The starting design is a helical minibinder of 66 residues, set against the bacterial enamine deaminase RidA.

Target sequence: MADVPGQQTPSYPFSRAMRAGDFVYISGQIGVKADGKLADGFDAQSRQTMDNIVAALKEQGLTTADVVKCTVMIGDMAKWPEFNTIYRSYFKEGQFPARSAFGANGLALGAALEVDCIAYAPLKGKAK

Starting binder sequence: SRRYRELYIQALDLYPNGGEEAAALLREALREADDEGDEDFAWRILNRLARVYDDPEAFEELLRRR

Computed backbone of the complex, before any changes:
Amino acid sequence: MADVPGQQTPSYPFSRAMRAGDFVYISGQIGVKADGKLADGFDAQSRQTMDNIVAALKEQGLTTADVVKCTVMIGDMAKWPEFNTIYRSYFKEGQFPARSAFGANGLALGAALEVDCIAYAPLKGKAK
Amino acid sequence: SRRYRELYIQALDLYPNGGEEAAALLREALREADDEGDEDFAWRILNRLARVYDDPEAFEELLRRR
Repeated sequence: MADVPGQQTPSYPFSRAMRAGDFVYISGQIGVKADGKLADGFDAQSRQTMDNIVAALKEQGLTTADVVKCTVMIGDMAKWPEFNTIYRSYFKEGQFPARSAFGANGLALGAALEVDCIAYAPLKGKAK
Repeated sequence: SRRYRELYIQALDLYPNGGEEAAALLREALREADDEGDEDFAWRILNRLARVYDDPEAFEELLRRR
């Protein structure tokens, strides 16, 4: 199992993505922009977080169509419906992954939310 | 060789709106991956055609190659 390219900073104790068999695990993403700063406000952070998920998937040759599970951590659960509106726009109707969502405080960099996802990207099987 | 990987990326960039255009790119990439003997990449392309674009021929081909 090989580490995913794209980490260009001092070594952190996690990988951006990691393959285990047929599954690819995307590390938790928060709403940081390319300049390293959080997007301003919950809606912008929600979009940036999901864009960062999409970018991590694309690095693995995948799209959100390949995602089978996401975990969503939100600092203010009153914002859950707002997040859902943004989140659903990243998937085709009828192709939503399984999901857990819950409230959390103390997310990295003071982020308003964090999302990780697991994708199904099967390798050729050995049984022919 | 690397062209079929570029075609694959182009198809990914069209999702979710690319429909038949994306499927056509994937089919071209599949032919070229097969011509180069890249079994692993051909498998990836077939899986996408079958799962994302509901292509029954790709599904049948996955069964044959399994």

The binder's first helix lies along the target's Gly61–Thr63 loop and reaches the nearby helical residue Lys58. Its third helix covers target Ala65 and Asp66 and extends over the stretch from Tyr120 to Lys124. All structures and binding outcomes here are computed predictions, and none has been measured.

Each design makes substitutions in the running best, initially the starting binder, and is compared with it.

## Design 1

Binder Leu12 rests against target Gly61, Leu62 and Thr63, while binder Ile45 and Tyr53 make no lasting target contact. What do L12Q, I45A and Y53E do together?

The modelled interaction gets much weaker, and no reliable pose emerges. Replacing a hydrophobic contact with polar glutamine is a plausible cause, but the other two substitutions could also disturb the binder's fold.

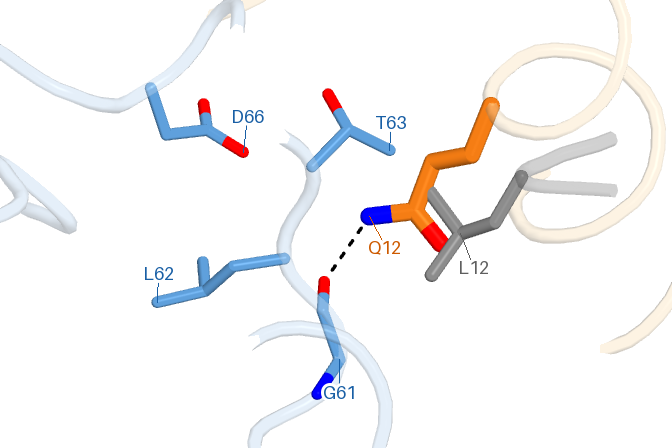
L12Q is shown with the old side chain in gray, the new one in orange, and target Gly61, Leu62, Thr63 and Asp66 in blue. Throughout, dashed lines are the polar contacts of just the one model drawn; the text goes by what most predictions agree on, which may be fewer bonds.

## Design 2

Binder Asp13 forms a salt bridge with target Lys58. Binder Tyr15 touches target Thr63 and Ala65 and hydrogen-bonds to Gln95, and the backbone of binder Arg65 bonds to target Lys124. How does combining D13R, Y15L and R65D fare?

A far weaker modelled interaction results, with the binder's placement uncertain. Arg13 would face a like charge, and leucine lacks tyrosine's ring and hydroxyl, though no single substitution can be blamed.

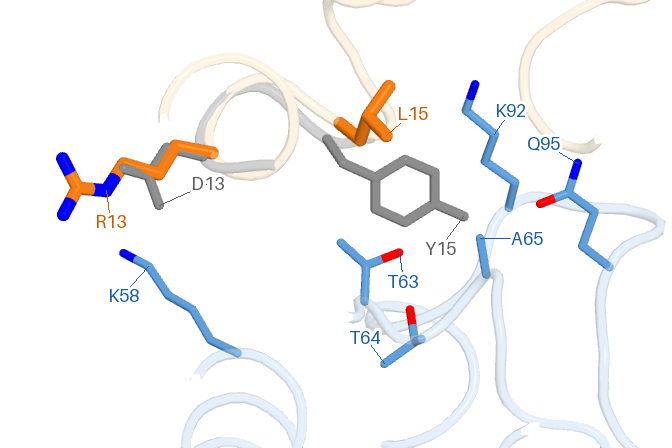
Y15L and D13R are laid onto the earlier design's pose, beside target Lys58, Thr63, Ala65 and Gln95.

## Design 3

In the binder's third helix, Arg48 hydrogen-bonds to the backbone of target Gly61 and pairs with target Asp66. What follows from R48E?

The modelled interaction weakens. Glu48 makes neither bond and puts a negative charge near Asp66, which probably repels it. Binder Tyr15 trades target Gln95 for Thr64 and the Lys92 backbone, and binder Trp43 gains a hydrogen bond to the backbone of target Pro122, but these shifts do not compensate.

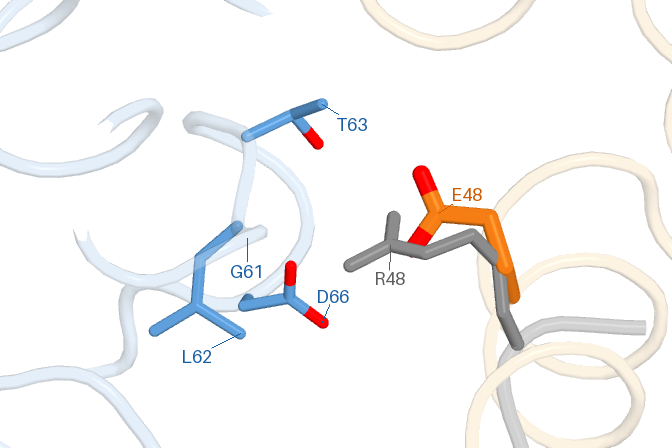
R48E appears with target Gly61, Leu62, Thr63 and Asp66.

## Design 4

Tyr8, in the binder's first helix, lies against target Gly61 and hydrogen-bonds to its backbone. What is the effect of Y8T?

It weakens the modelled interaction and leaves no dependable pose. Glycine exposes backbone on which a ring can rest, and threonine is probably too short to reach it.

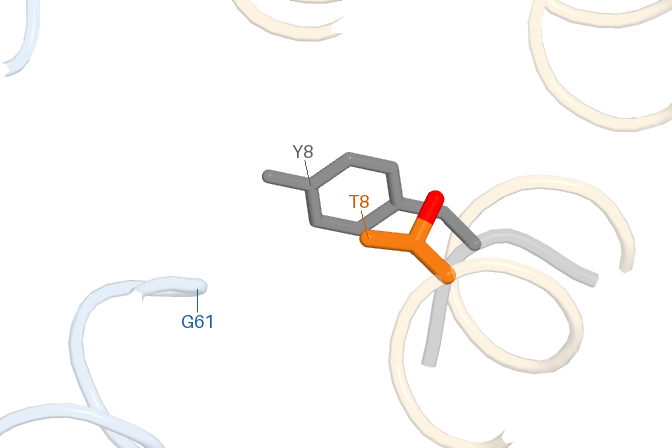
Y8T is drawn beside target Gly61.

## Design 5

R48H puts histidine in place of the binder arginine that links target Gly61 and Asp66. How does it compare?

The modelled interaction is weaker, and the new contacts cannot be assigned. Histidine is shorter and mostly uncharged at neutral pH, so like glutamate it probably cannot serve both partners.

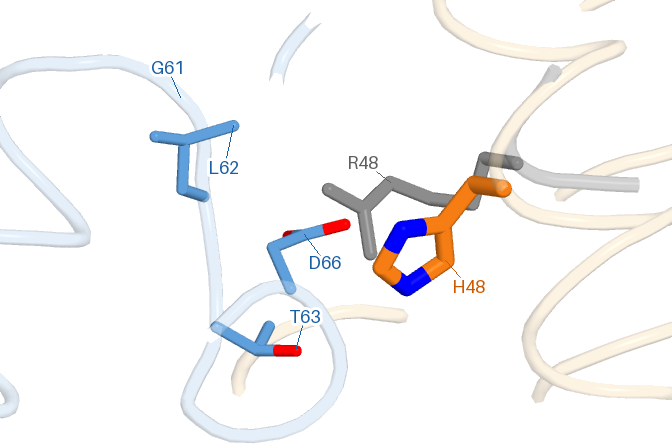
R48H is shown with target Gly61, Leu62, Thr63 and Asp66.

## Design 6

Binder Tyr8 and Leu12 sit on the target's Gly61–Thr63 loop, and binder Asn47 touches target Pro122. What happens with Y8Q, L12S and N47I?

Together they give a weaker modelled interaction without a settled pose. Two smaller, polar side chains probably cover the loop poorly. The contribution of Ile47 cannot be separated from theirs.

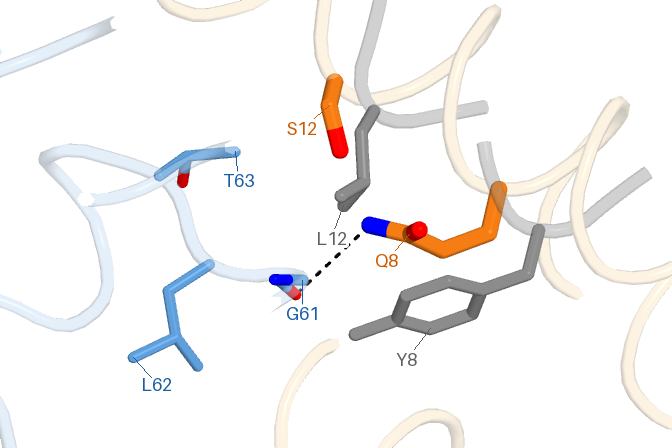
L12S and Y8Q appear with target Gly61, Leu62 and Thr63.

## Design 7

Arg51, in the binder's third helix, forms a salt bridge with target Asp66 and leans on target Tyr120. What does R51K do?

The modelled interaction gets weaker, and the binder cannot be placed with confidence. Lysine keeps the charge, which suggests that arginine's flat guanidinium group matters too: it can offer a carboxylate paired hydrogen bonds while lying against a ring.

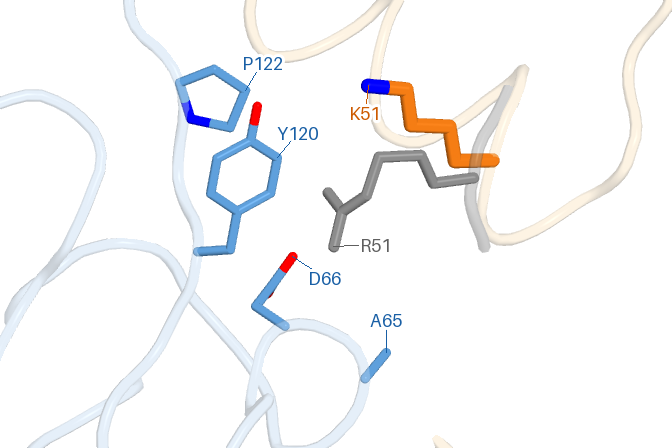
R51K is drawn with target Ala65, Asp66, Tyr120 and Pro122.

## Design 8

Ile9, in the binder's first helix, only grazes target Lys58. How does I9Y fare?

The modelled interaction gets stronger, and this design becomes the running best. Tyr9 lies against target Lys58 and Gly61, so its longer reach probably extends the contact patch. That apparently outweighs the loss of binder Asn47's packing against target Pro122 and binder Arg65's bond to target Lys124.

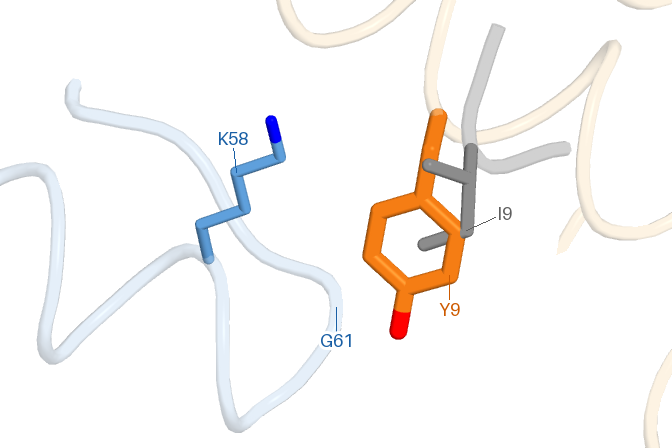
I9Y is shown with target Lys58 and Gly61.

## Design 9

Ile45, in the binder's third helix, has no consistent contact with the target. What comes of I45V?

The modelled interaction stays about the same, so the running best keeps isoleucine. Val45 does not engage the target either, and the binder seems to tolerate the slightly smaller side chain.

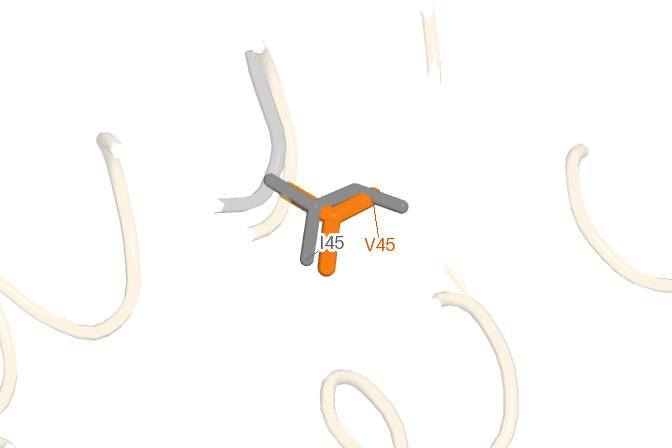
I45V is shown with no target residue close enough to draw.

## Design 10

L12M places methionine where binder Leu12 meets target Gly61, Leu62 and Thr63. What is the result?

The modelled interaction weakens sharply, with no trustworthy pose. Methionine is also hydrophobic, so this site probably depends on leucine's branched shape. That fits the earlier designs containing Gln12 or Ser12, although only this one isolates the position.

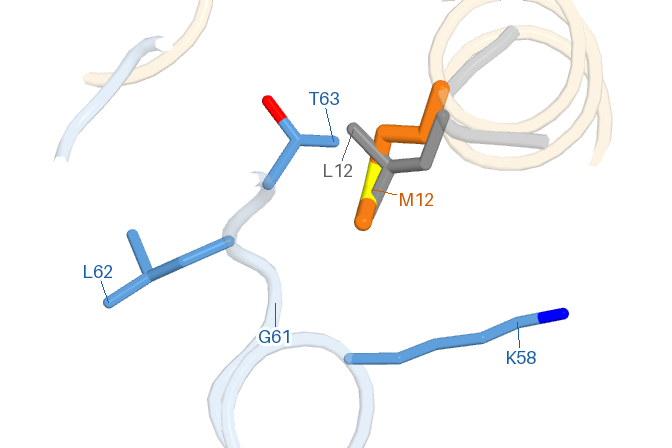
L12M appears with target Lys58, Gly61, Leu62 and Thr63.

## Design 11

Binder Tyr8 provides both packing and a hydrogen bond at target Gly61. How does the running best respond to Y8S?

Its modelled interaction becomes much weaker, and the pose is unresolved. Serine, like threonine, retains a hydroxyl but probably lacks the reach and surface that the ring supplies.

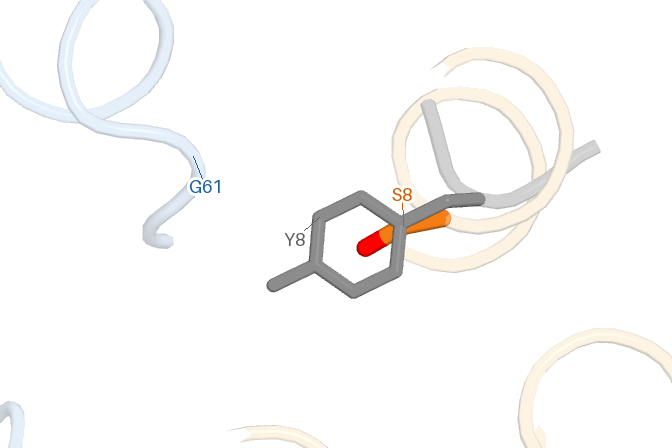
Y8S is drawn beside target Gly61.

## Design 12

Leu30, in the binder's second helix, makes no lasting target contact. What does L30A change?

The modelled interaction strengthens, and L30A joins I9Y in the running best. Ala30 has no regular target partner either, so the contacts do not explain the gain.

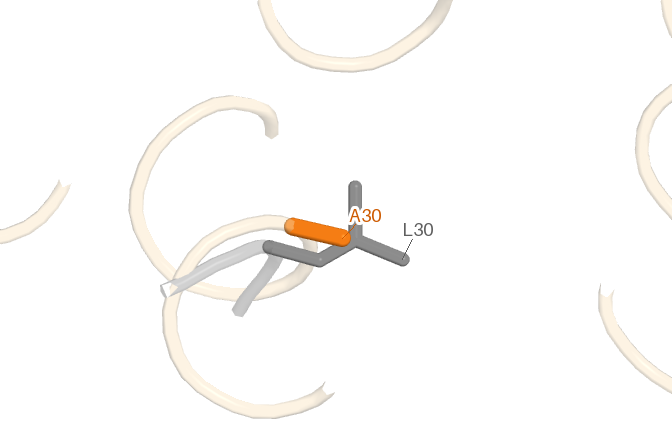
L30A is shown with no target residue within drawing range.

## Design 13

Trp43, in the binder's third helix, spreads across target Pro122, Leu123 and Lys124. What happens with W43P?

The outcome is a much weaker modelled interaction. Pro43 only brushes target Lys124 and Gly125, and new contacts from binder Tyr15 to target Thr64 and binder Asn47 to target Gly125 do not make up the difference. Losing the broad indole ring is a likely cause, and proline may also distort the helix.

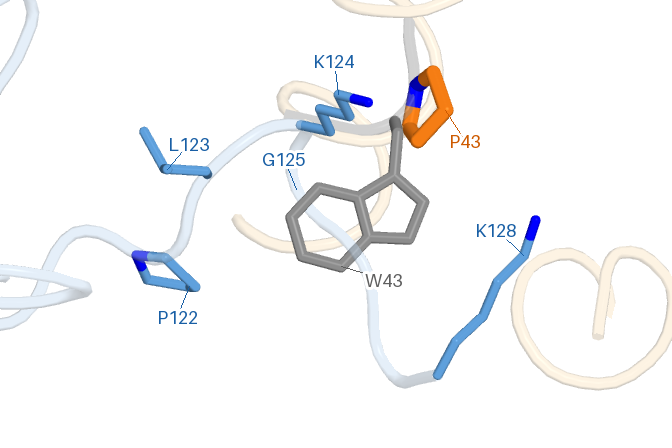
W43P appears with target Pro122, Leu123, Lys124, Gly125 and Lys128.

## Design 14

Binder Tyr9 touches target Lys58 and Gly61, binder Ala30 has no regular target partner, and binder Arg48 bonds to target Gly61 and Asp66. What do Y9I, A30L and R48Q produce?

They weaken the modelled interaction greatly and leave the pose in doubt. Neutral glutamine cannot form the salt bridge, in keeping with the other replacements of Arg48. However, the design also undoes both earlier gains, so the drop cannot be assigned to R48Q alone.

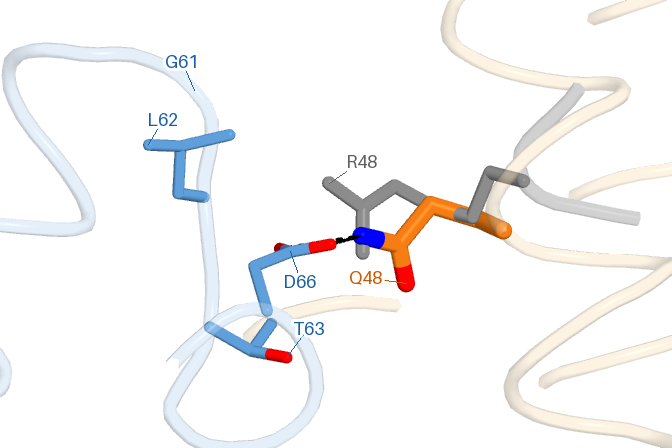
R48Q is shown with target Gly61, Leu62, Thr63 and Asp66.

## Design 15

Gly19, in the binder's second helix, has no sustained contact with the target. How does G19D compare?

A stronger modelled interaction carries G19D into the running best. Asp19 forms a salt bridge with target Lys92, and this added charge pair, at a position that previously had no side chain, is the likely reason.

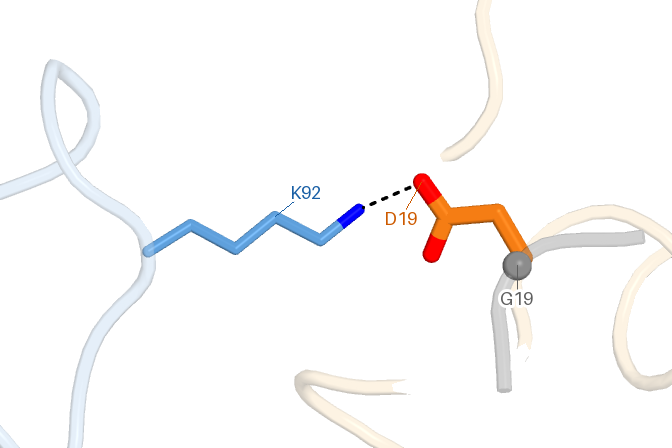
G19D is drawn with target Lys92.

## Design 16

Glu6, in the binder's first helix, does not consistently touch the target. What does reversing its charge with E6R do?

The modelled interaction is essentially unchanged, and the substitution is not kept. Arg6 finds no stable target partner, which suggests that charge matters little here.

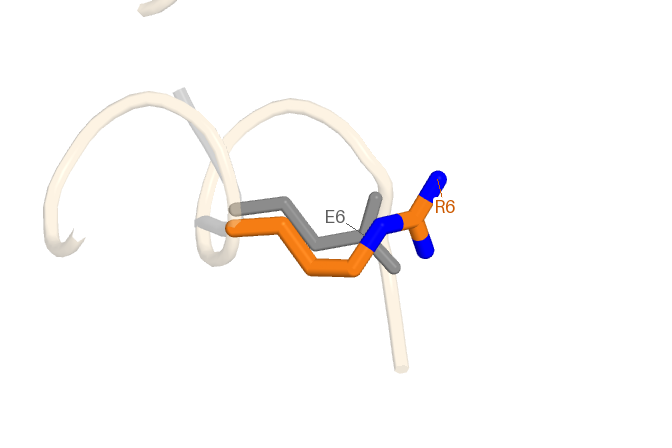
E6R is shown with no target residue near enough to include.

## Design 17

Binder Arg2 and Arg5, near the chain's start, make no lasting target contact, and binder Asn47 now only skims target Pro122. What is the effect of R2P, R5V and N47L?

The modelled interaction grows stronger, and all three enter the running best. Leu47 packs against Pro122, while a salt bridge between binder Glu39 and target Lys124 is lost. Leucine plausibly suits proline's nonpolar ring, but Pro2 and Val5 may contribute even without steady contacts.

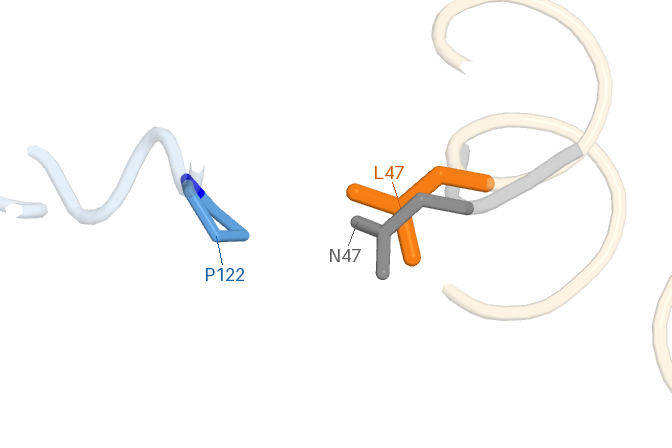
N47L appears beside target Pro122.

## Design 18

Leu47, in the binder's third helix, rests on target Pro122. What follows from L47V?

The modelled interaction weakens, so leucine stays. Val47 still touches Pro122, but binder Trp43 no longer does. The shorter, beta-branched valine, which is also less suited to helices, may shift the local packing.

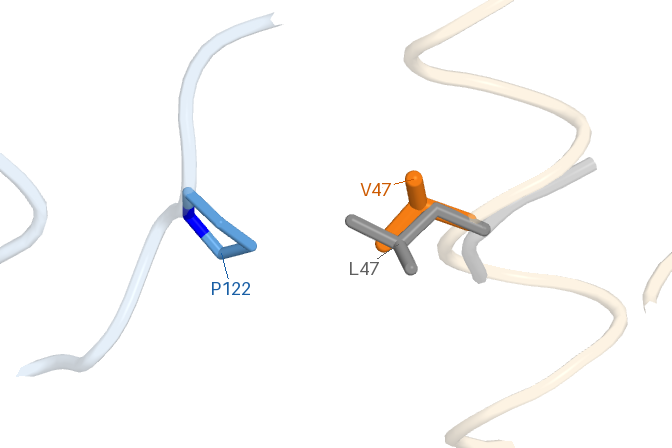
L47V is drawn beside target Pro122.

## The final design and the target's preferences

The best design overall is Design 17, which carries R2P, R5V, I9Y, G19D, L30A and N47L. Its modelled interaction is far stronger than that of the starting binder, and its interface is predicted with confidence.

Final binder sequence: SPRYVELYYQALDLYPNGDEEAAALLREAAREADDEGDEDFAWRILLRLARVYDDPEAFEELLRRR

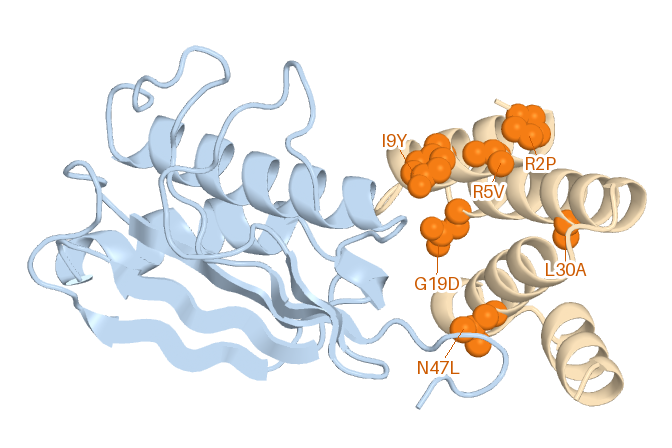
The whole final complex is shown with the target in pale blue, the binder in pale orange, and side chains that differ from the start as orange spheres.

Along the target's Gly61–Thr63 loop, the predictions favor tyrosines at binder positions 8 and 9 and leucine at 12. At target Asp66 they favor arginines at binder positions 48 and 51, each combining a salt bridge with another contact. The target's Pro122–Lys124 loop is best matched by binder Trp43 with Leu47 alongside, and target Lys92 by binder Asp19.

Binder Asp13 keeps its pairing with target Lys58, and binder Tyr15 covers target Thr63–Ala65 and Lys92, though neither is tested alone. Binder Pro16 and Val52 add untested packing against target Phe91 and Ala65, respectively, and binder Ala30 is favored for reasons the contacts do not reveal.

The predictions disfavor small polar residues at binder position 8, proline at 43, and glutamate or histidine at 48. They also advise caution with conservative substitutions at the interface, since L12M, R51K and L47V all preserve the chemical class and still weaken the modelled interaction.